The target is the 16S rRNA (guanine(966)-N(2))-methyltransferase RsmD from Betaproteobacteria.

Target sequence: MSRQQTELPKKVRIIGGVWRSRLLDVIDLPDLRPTTDRIRETLFNWLGQDLARLRCLDLFAGTGVLGFEAASRGAASVQLVEKNKKAYLGLTHNFAALQSSPVTGVVQIAQQDGLEFLKRQSAQSFDLIFIDPPFQDQALLNQALSESSRVCDPSSGGCIYVEFPSSRSLDEIKSLLPAWDCGKYLEAGQVKACLFVGRSD

Starting minibinder sequence: MLTPRELARRFIRLARAAARAGEPDSFFRRVGEEYARSFPPDLSGFDLETDRYIQRAALLANILASTEESRPPR

The two are predicted to dock like this:
């Protein structure tokens, strides 16, 4: 007698830092797209191995792999924000498992709308922001970019990382961040990603 | 003396210089040299905010010096 419903759990691996090789459970939700291993490897090769003293924000955390990677690499603080209750509970479950190897920074997880969270933050309260909202909601992406420019300071080395669908041009995204320039850029499959830094002028 | 904003700009210039030279690891040496030239060898001016400015500039140096750029093949 054969069974037709074998289900393998989806996992994603932390690449470096204190939590290197640890596995995170991925929550299976219709709109939740995990960042691919290739994109994540490239991003953290750009950022480097040591994020000490930086205040990081994972604004649409999902599985939390970007925020947890930053914490693993020594960030002073990481705030993960996730609106969906199931994904939020998944984040808290993943974080609890990681605590067997504690990091030195402060990690906080909030169940909250990402835009509402941003609007409540003081100017220049973060050094590195990851923006990876659901691709179905490009108005959300546009608003998050606009609000993030207040929260992160381009003139003193702040960075904004964004993923967006291949159907949008980089120039269109750049127009939403006039004080910023695309420091690094990547296309992989149907995803475009940019790591914004302050303009050099 | 220097305001925090002026100090941050100086560190950003040093980060960009290290990246242009292809030597992002030289950023901390350049910071040390510039600081010694601009201030006496008293480190009483280093605080958490200054340390964070240095770390942000070091991040910038690493980002700009990275040679990995990805484009999909045609």
């Amino acid at each position: 007698m054969s069974r037709q419903q074998t289900e393998l759990p989806k996992k994603v691996r932390i690449i470096g830092g204190v939590w290197r090789s640890r596995l995170l459970d991925v929550i299976d939700l219709p709109d939740l797209r995990p960042t691919t291993d290739r994109i994540r490897e490239t991003l953290f090769n750009w950022l480097g191995q040591d994020l000490a003293r930086l205040r990081c924000l994972d604004l649409f955390a999902g599985t939390g792999v970007l925020g947890f990677e930053a914490a693993s690499r020594g960030a002073a603080s990481v705030q993960l924000v996730e609106k969906n209750k199931k994904a939020y509970l998944g984040l808290t479950h993943n974080f609890a498992a990681l605590q067997s190897s504690p990091v030195t920074g402060v990690v906080q997880i909030a169940q909250q709308d990402g835009l509402e969270f941003l609007k409540r933050q003081s100017a220049q309260s973060f050094d590195l922001i990851f923006i990876d909202p659901p691709f179905q909601d490009q108005a959300l992406l546009n608003q998050a970019l606009s609000e993030s420019s207040r929260v992160c300071d381009p003139s003193s080395g702040g960075c904004i990382y964004v993923e967006f669908p291949s159907s949008r041009s980089l120039d269109e995204i750049k127009s939403l961040l006039p004080a910023w320039d695309c420091g690094k850029y990547l296309e992989a499959g149907q995803v475009k990603a940019c790591l914004f830094v302050g303009r050099s002028d | 003396m220097l305001t925090p904003r002026e100090l941050a700009r100086r560190f950003i210039r040093l980060a960009r210089a290290a990246a242009r030279a292809g030597e992002p690891d030289s950023f901390f040496r350049r910071v040390g040299e510039e600081y010694a030239r601009s201030f006496p060898p008293d480190l009483s001016g280093f605080d958490l905010e200054t340390d964070r400015y240095i770390q942000r500039a070091a991040l910038l140096a690493n980002i700009l010096a990275s040679t990995e750029e990805s484009r999909p093949p045609r």

Every structure and effect on binding described here is a computed prediction, not a measurement.

## Trial 1: Position 62

Q: Binder Asn62, in helix 3, only grazes target Trp46 and Leu47. How does Asn62→Glu compare with the reference, the best design so far, which here is the start?

A: Predicted binding is essentially unchanged, and the swap is dropped. Glutamate skims the same residues and target Gly48, apparently finding no partner for its charge.

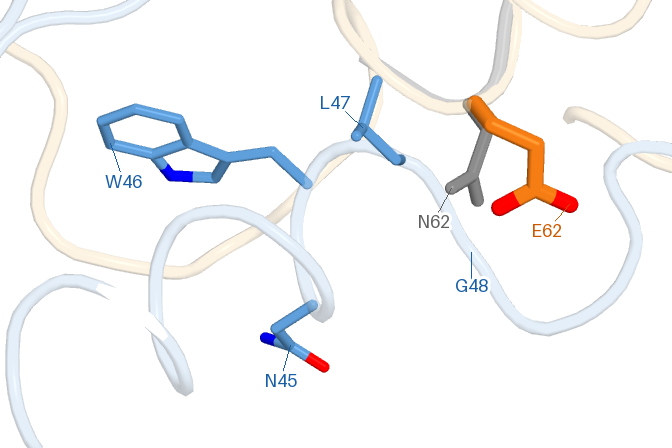
Asn62→Glu beside target Trp46, Leu47 and Gly48, with the old side chain gray, the new one orange and target residues blue. Only one of the repeated predictions is pictured each time, with dashes for its possible hydrogen bonds; a bond that most other predictions lack is treated as absent in the text.

## Trial 2: Position 59

Q: Binder Leu59, in helix 3, rests against target Leu47 and Cys159. What does Leu59→Met do?

A: The modelled interface improves, making this the reference. Methionine keeps both contacts and adds target Leu54, so its longer, flexible chain probably fits this hydrophobic patch better.

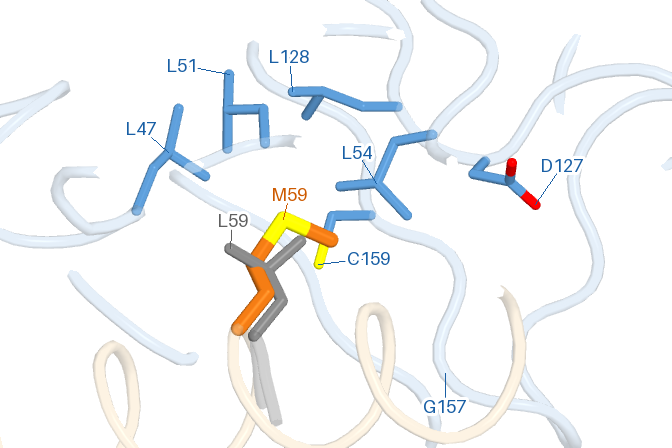
Leu59→Met among target Leu47, Leu54 and Cys159.

## Trial 3: Position 56

Q: Binder Arg56, in helix 3, forms a salt bridge with target Asp127, contacts Ser156 and Gly157, and lies near the target's positive Arg55. What follows from Arg56→Asn?

A: The swap is predicted to strengthen binding and is kept. Asparagine hydrogen-bonds to Asp127 and still meets Gly157. Relief of charge repulsion may help, but it costs a salt bridge, so the balance could depend on the surrounding sequence.

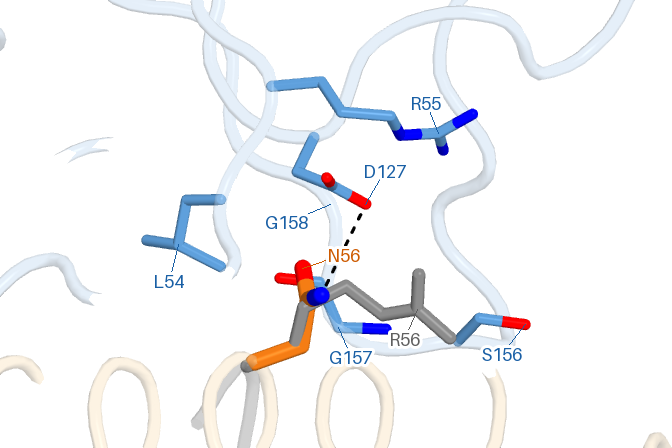
Arg56→Asn near target Arg55, Asp127, Ser156 and Gly157.

## Trial 4: Positions 53, 55 and 69

Q: In helix 3, binder Tyr53 touches target Ser156, while Gln55 hydrogen-bonds to the target's Asp50 backbone and lies along Ala52, Arg53 and Leu54. Glu69, in the binder's tail loop, has no lasting contact. How do Tyr53→Leu, Gln55→Met and Glu69→Gly fare?

A: Together they are predicted to improve binding, and all enter the reference. Met55 covers the same target stretch without the hydrogen bond, while Leu53 and Gly69 make only glancing contacts. Methionine's packing may contribute, but no swap is tested alone.

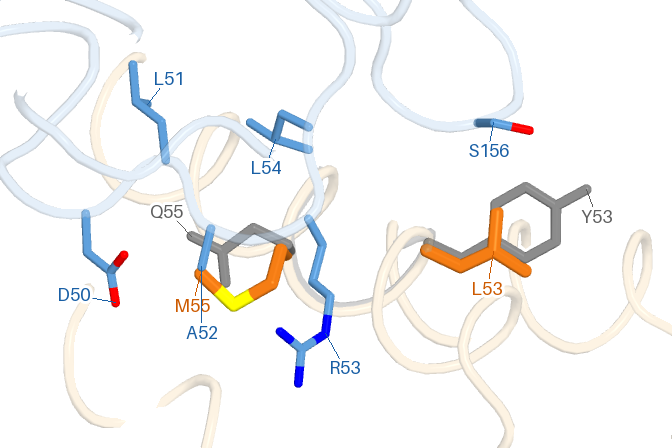
Gln55→Met and Tyr53→Leu with target Asp50 through Leu54 and Ser156.

## Trial 5: Positions 55, 69 and 72

Q: Binder Met55 lines that stretch, Gly69 brushes target Tyr185 and nearby residues, and Pro72, in the tail, rests on Tyr185. What about Met55→Lys, Gly69→Gln and Pro72→Tyr?

A: The modelled interface deteriorates, so the reference stands. Lys55 gains a salt bridge with target Asp50, and Gln69 stays peripheral, but binder Tyr72 and Ser70 both let go of Tyr185. A loosened tail may outweigh the new charge pair.

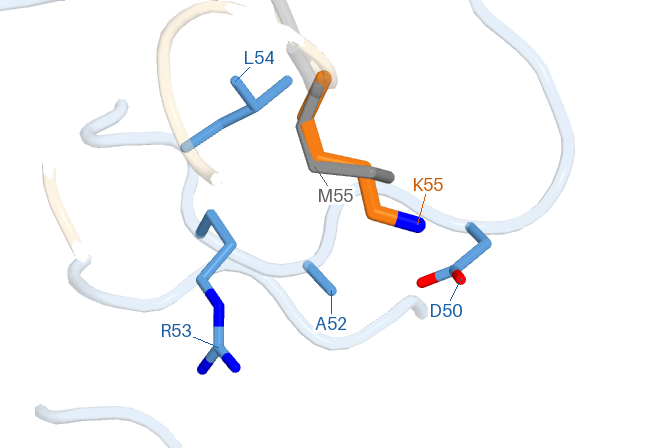
Met55→Lys beside target Asp50, Ala52, Arg53 and Leu54.

## Trial 6: Positions 35 and 51

Q: Binder Tyr35, in helix 2, has no stable target contact, and Asp51, in helix 3, forms a salt bridge with target Arg53. What comes of Tyr35→Ile and Asp51→Gln?

A: Binding is predicted to strengthen, and both swaps carry forward. Gln51 hydrogen-bonds to Arg53, while Ile35 stays off the interface. Binder helix 1 gains contacts with target Gly157, Gly198 and Arg199, suggesting a shift in seating that either swap could cause.

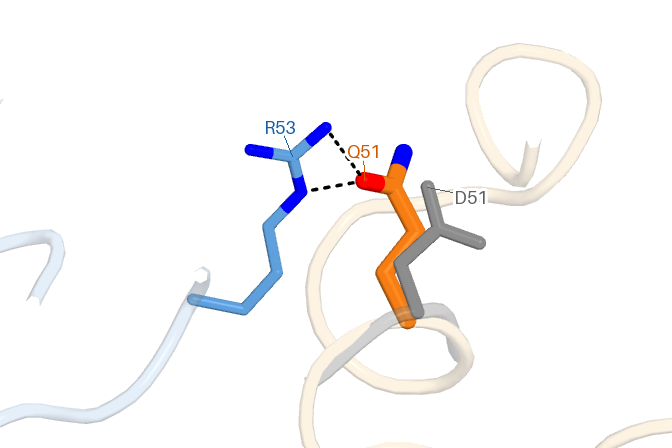
Asp51→Gln next to target Arg53.

## Trial 7: Positions 17 and 68

Q: Binder Ala17, in helix 1, just reaches target Ser200, and Glu68, in the tail, hydrogen-bonds to target Asn45 and Trp46. How do Ala17→Pro and Glu68→Asn perform?

A: The pair is predicted to impair binding and is dropped. Asn68 keeps its backbone bond to Trp46 but loses Asn45. Pro17 meets target Val197, while neighboring binder arginines lose bonds to target Gly198 and Asp181. Proline may distort the helix, and asparagine may be too short.

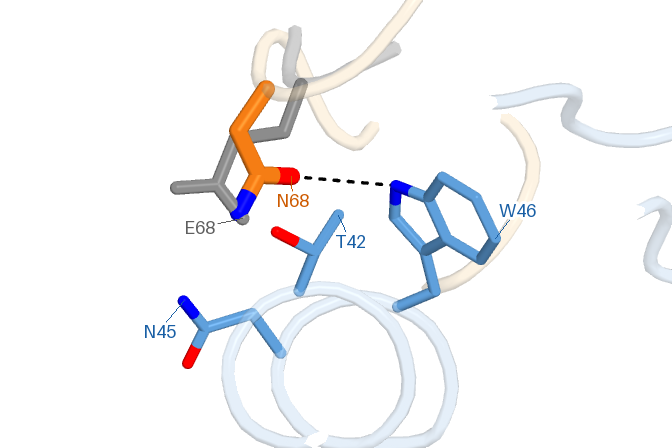
Glu68→Asn near target Thr42, Asn45 and Trp46.

## Trial 8: Positions 51 and 55

Q: Binder Gln51 hydrogen-bonds to target Arg53, and Met55 lies against target Asp50, Ala52 and Arg53. What happens with Gln51→Asp and Met55→Arg?

A: These swaps are predicted to weaken binding, and neither stays. Salt bridges form with Arg53 and Asp50, but binder helix 1 loses contacts with target Asp181, Gly198 and Arg199. Charge pairs here may not repay the cost of shedding water, though the two swaps' effects cannot be separated.

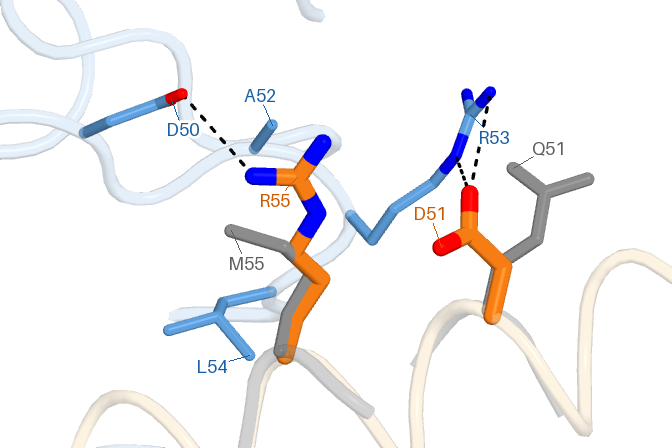
Met55→Arg and Gln51→Asp with target Asp50, Ala52 and Arg53.

## Trial 9: Positions 17, 62 and 71

Q: Binder Ala17 grazes target Ser200, Asn62 now hydrogen-bonds to the target backbone at Asn45 and Trp46, and Arg71, in the tail, touches target Gly183. What do Ala17→Leu, Asn62→Ile and Arg71→Tyr yield?

A: The modelled interface deteriorates sharply, and the reference holds. Leu17 contacts Ser200, but Ile62 cannot make side-chain hydrogen bonds and Tyr71 hardly engages. Binder Ile63 loses its packing against target Trp46 and Leu47, and binder Arg52 its salt bridge with target Asp127. This wider disruption probably matters, but cannot be assigned to one swap.

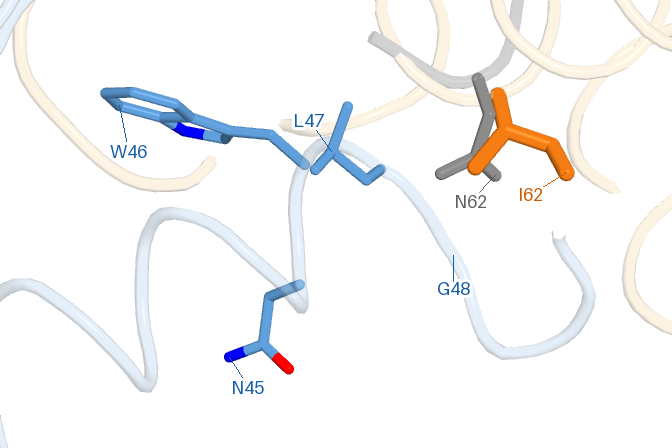
Asn62→Ile beside target Asn45 through Gly48.

## Trial 10: Position 63

Q: Binder Ile63, in helix 3, nestles against target Trp46, Leu47 and Leu195. What is the effect of Ile63→Leu?

A: The modelled interface is about as good, so isoleucine stays. Leucine keeps the backbone hydrogen bond with Trp46 and exchanges Leu47 for target Lys184 and Val197, apparently an even trade.

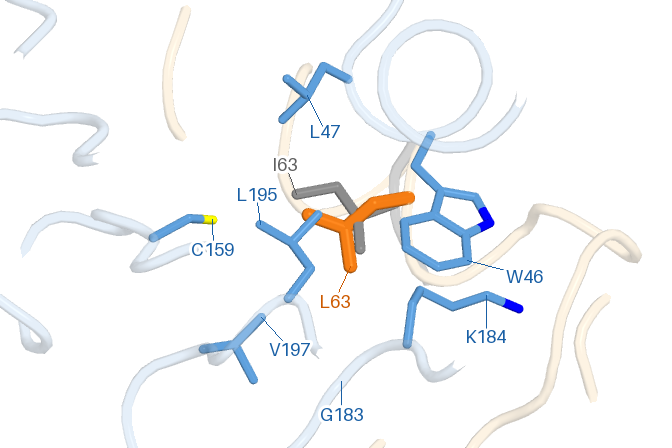
Ile63→Leu among target Trp46, Leu47, Lys184, Leu195 and Val197.

## Trial 11: Positions 62 and 74

Q: Binder Asn62 bonds to the target backbone, and the terminal Arg74 pairs with target Asp181 near Arg199. How do Asn62→Asp and Arg74→His compare?

A: Predicted binding holds level, and neither is kept. Asp62 loses the backbone bonds, suggesting they are dispensable. His74 hydrogen-bonds to Asp181, perhaps offsetting the lost salt bridge by easing repulsion from Arg199.

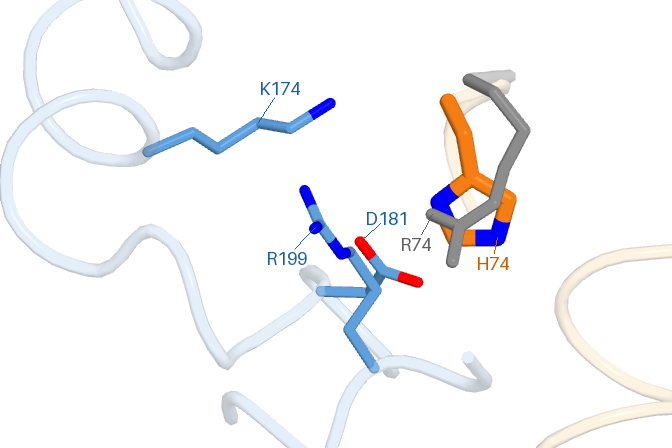
Arg74→His near target Lys174, Asp181 and Arg199.

## Trial 12: Positions 56, 62 and 72

Q: Binder Asn56 hydrogen-bonds to target Asp127, Asn62 bonds to the target backbone, and Pro72 touches target Leu170, Cys182 and Tyr185. What results from Asn56→Arg, Asn62→Arg and Pro72→Val?

A: There is little predicted difference, and the reference remains. Arg56 restores the Asp127 salt bridge, Arg62 bonds to the target backbone at Leu47 and Asp50, and Val72 retains Leu170 and Tyr185. The gains may balance binder Ile63's lost hold on target Trp46.

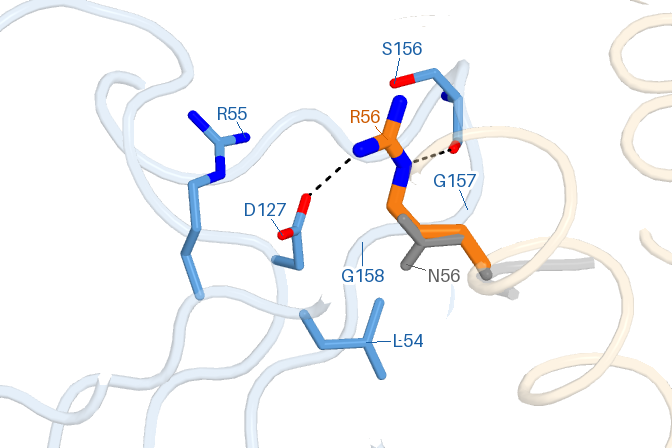
Asn56→Arg with target Arg55, Asp127 and Ser156.

## Trial 13: Positions 20, 53 and 63

Q: Binder Arg20, in helix 1, pairs with target Asp181, Leu53 touches target Ser156, and Ile63 sits against target Trp46, Leu47 and Leu195. What about Arg20→Ser, Leu53→Val and Ile63→Leu?

A: Modelled binding stays much the same, and none is adopted. Ser20 loses the salt bridge, Val53 scarcely reaches Ser156, and Leu63 repeats its earlier trade. Since Leu63 alone is neutral, the other two contacts seem nonessential.

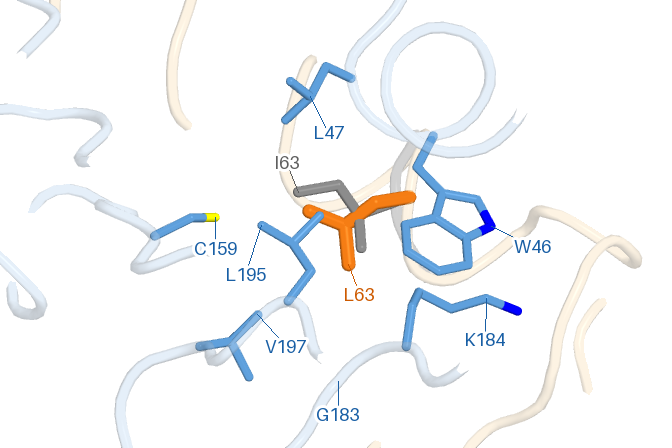
Ile63→Leu beside target Trp46, Leu195 and Val197.

## Trial 14: Position 56

Q: Binder Asn56 contacts target Asp127, Ser156 and Gly157. What does Asn56→Arg do alone?

A: It leaves predicted binding about unchanged, so asparagine stays. Arginine regains the Asp127 salt bridge and a bond to the Ser156 backbone, but again approaches target Arg55. Asparagine's advantage in trial 3 thus appears to depend on context.

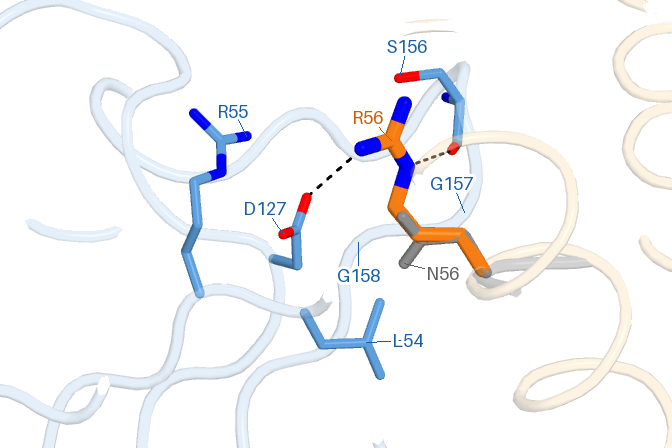
Asn56→Arg near target Arg55, Asp127, Ser156 and Gly157.

## Trial 15: Position 71

Q: Binder Arg71 touches target Gly183, close to the target's positive Lys184. How does Arg71→Glu fare?

A: The modelled interface neither clearly improves nor deteriorates, and the swap is dropped. Glutamate only brushes target Tyr185 and does not pair with Lys184. Binder Ser70 gains contacts while Pro72 loses some, changes that may cancel.

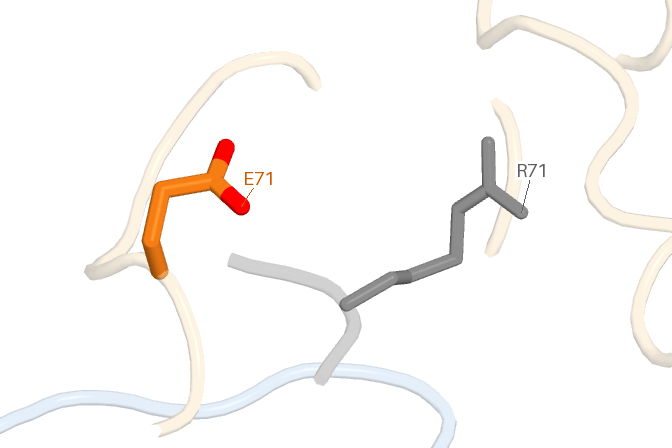
Arg71→Glu, with the old binder overlaid on the new pose and no target residue near enough to draw.

## What the target favors

The best design is that of trial 6, predicted to bind far better than the start, with a confidently modelled interface. It carries Tyr35→Ile, Asp51→Gln, Tyr53→Leu, Gln55→Met, Arg56→Asn, Leu59→Met and Glu69→Gly.

Final sequence: MLTPRELARRFIRLARAAARAGEPDSFFRRVGEEIARSFPPDLSGFDLETQRLIMNAAMLANILASTEGSRPPR

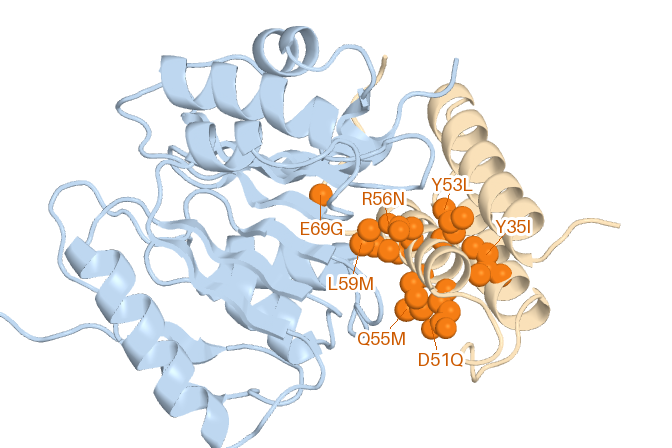
The final complex, with the target pale blue, the binder pale orange and side chains that differ from the start as orange spheres.

The predictions favor a hydrophobic face on binder helix 3: methionine at 59 for target Leu47, Leu54 and Cys159, leucine at 60 for target Val197, and isoleucine or leucine at 63 for target Trp46 and Leu195. Beside it, binder Arg52 and either asparagine or arginine at 56 engage target Asp127. Neutral Gln51 and Met55 are favored on the binder, though only grouped swaps support this.

On the flanks, binder Ile12 meets target Ser156 and Gly157, Arg16 bonds to the target backbone, Glu68 reaches target Asn45, and a compact residue at 72 fits against target Tyr185. Binder position 62 tolerates several polar or charged side chains.

The predictions disfavor combinations that put a positive charge at 55, tyrosine at 72, proline at 17 with asparagine at 68, or hydrophobic residues at 17, 62 and 71 together. An added salt bridge is, by itself, no reliable sign of stronger predicted binding.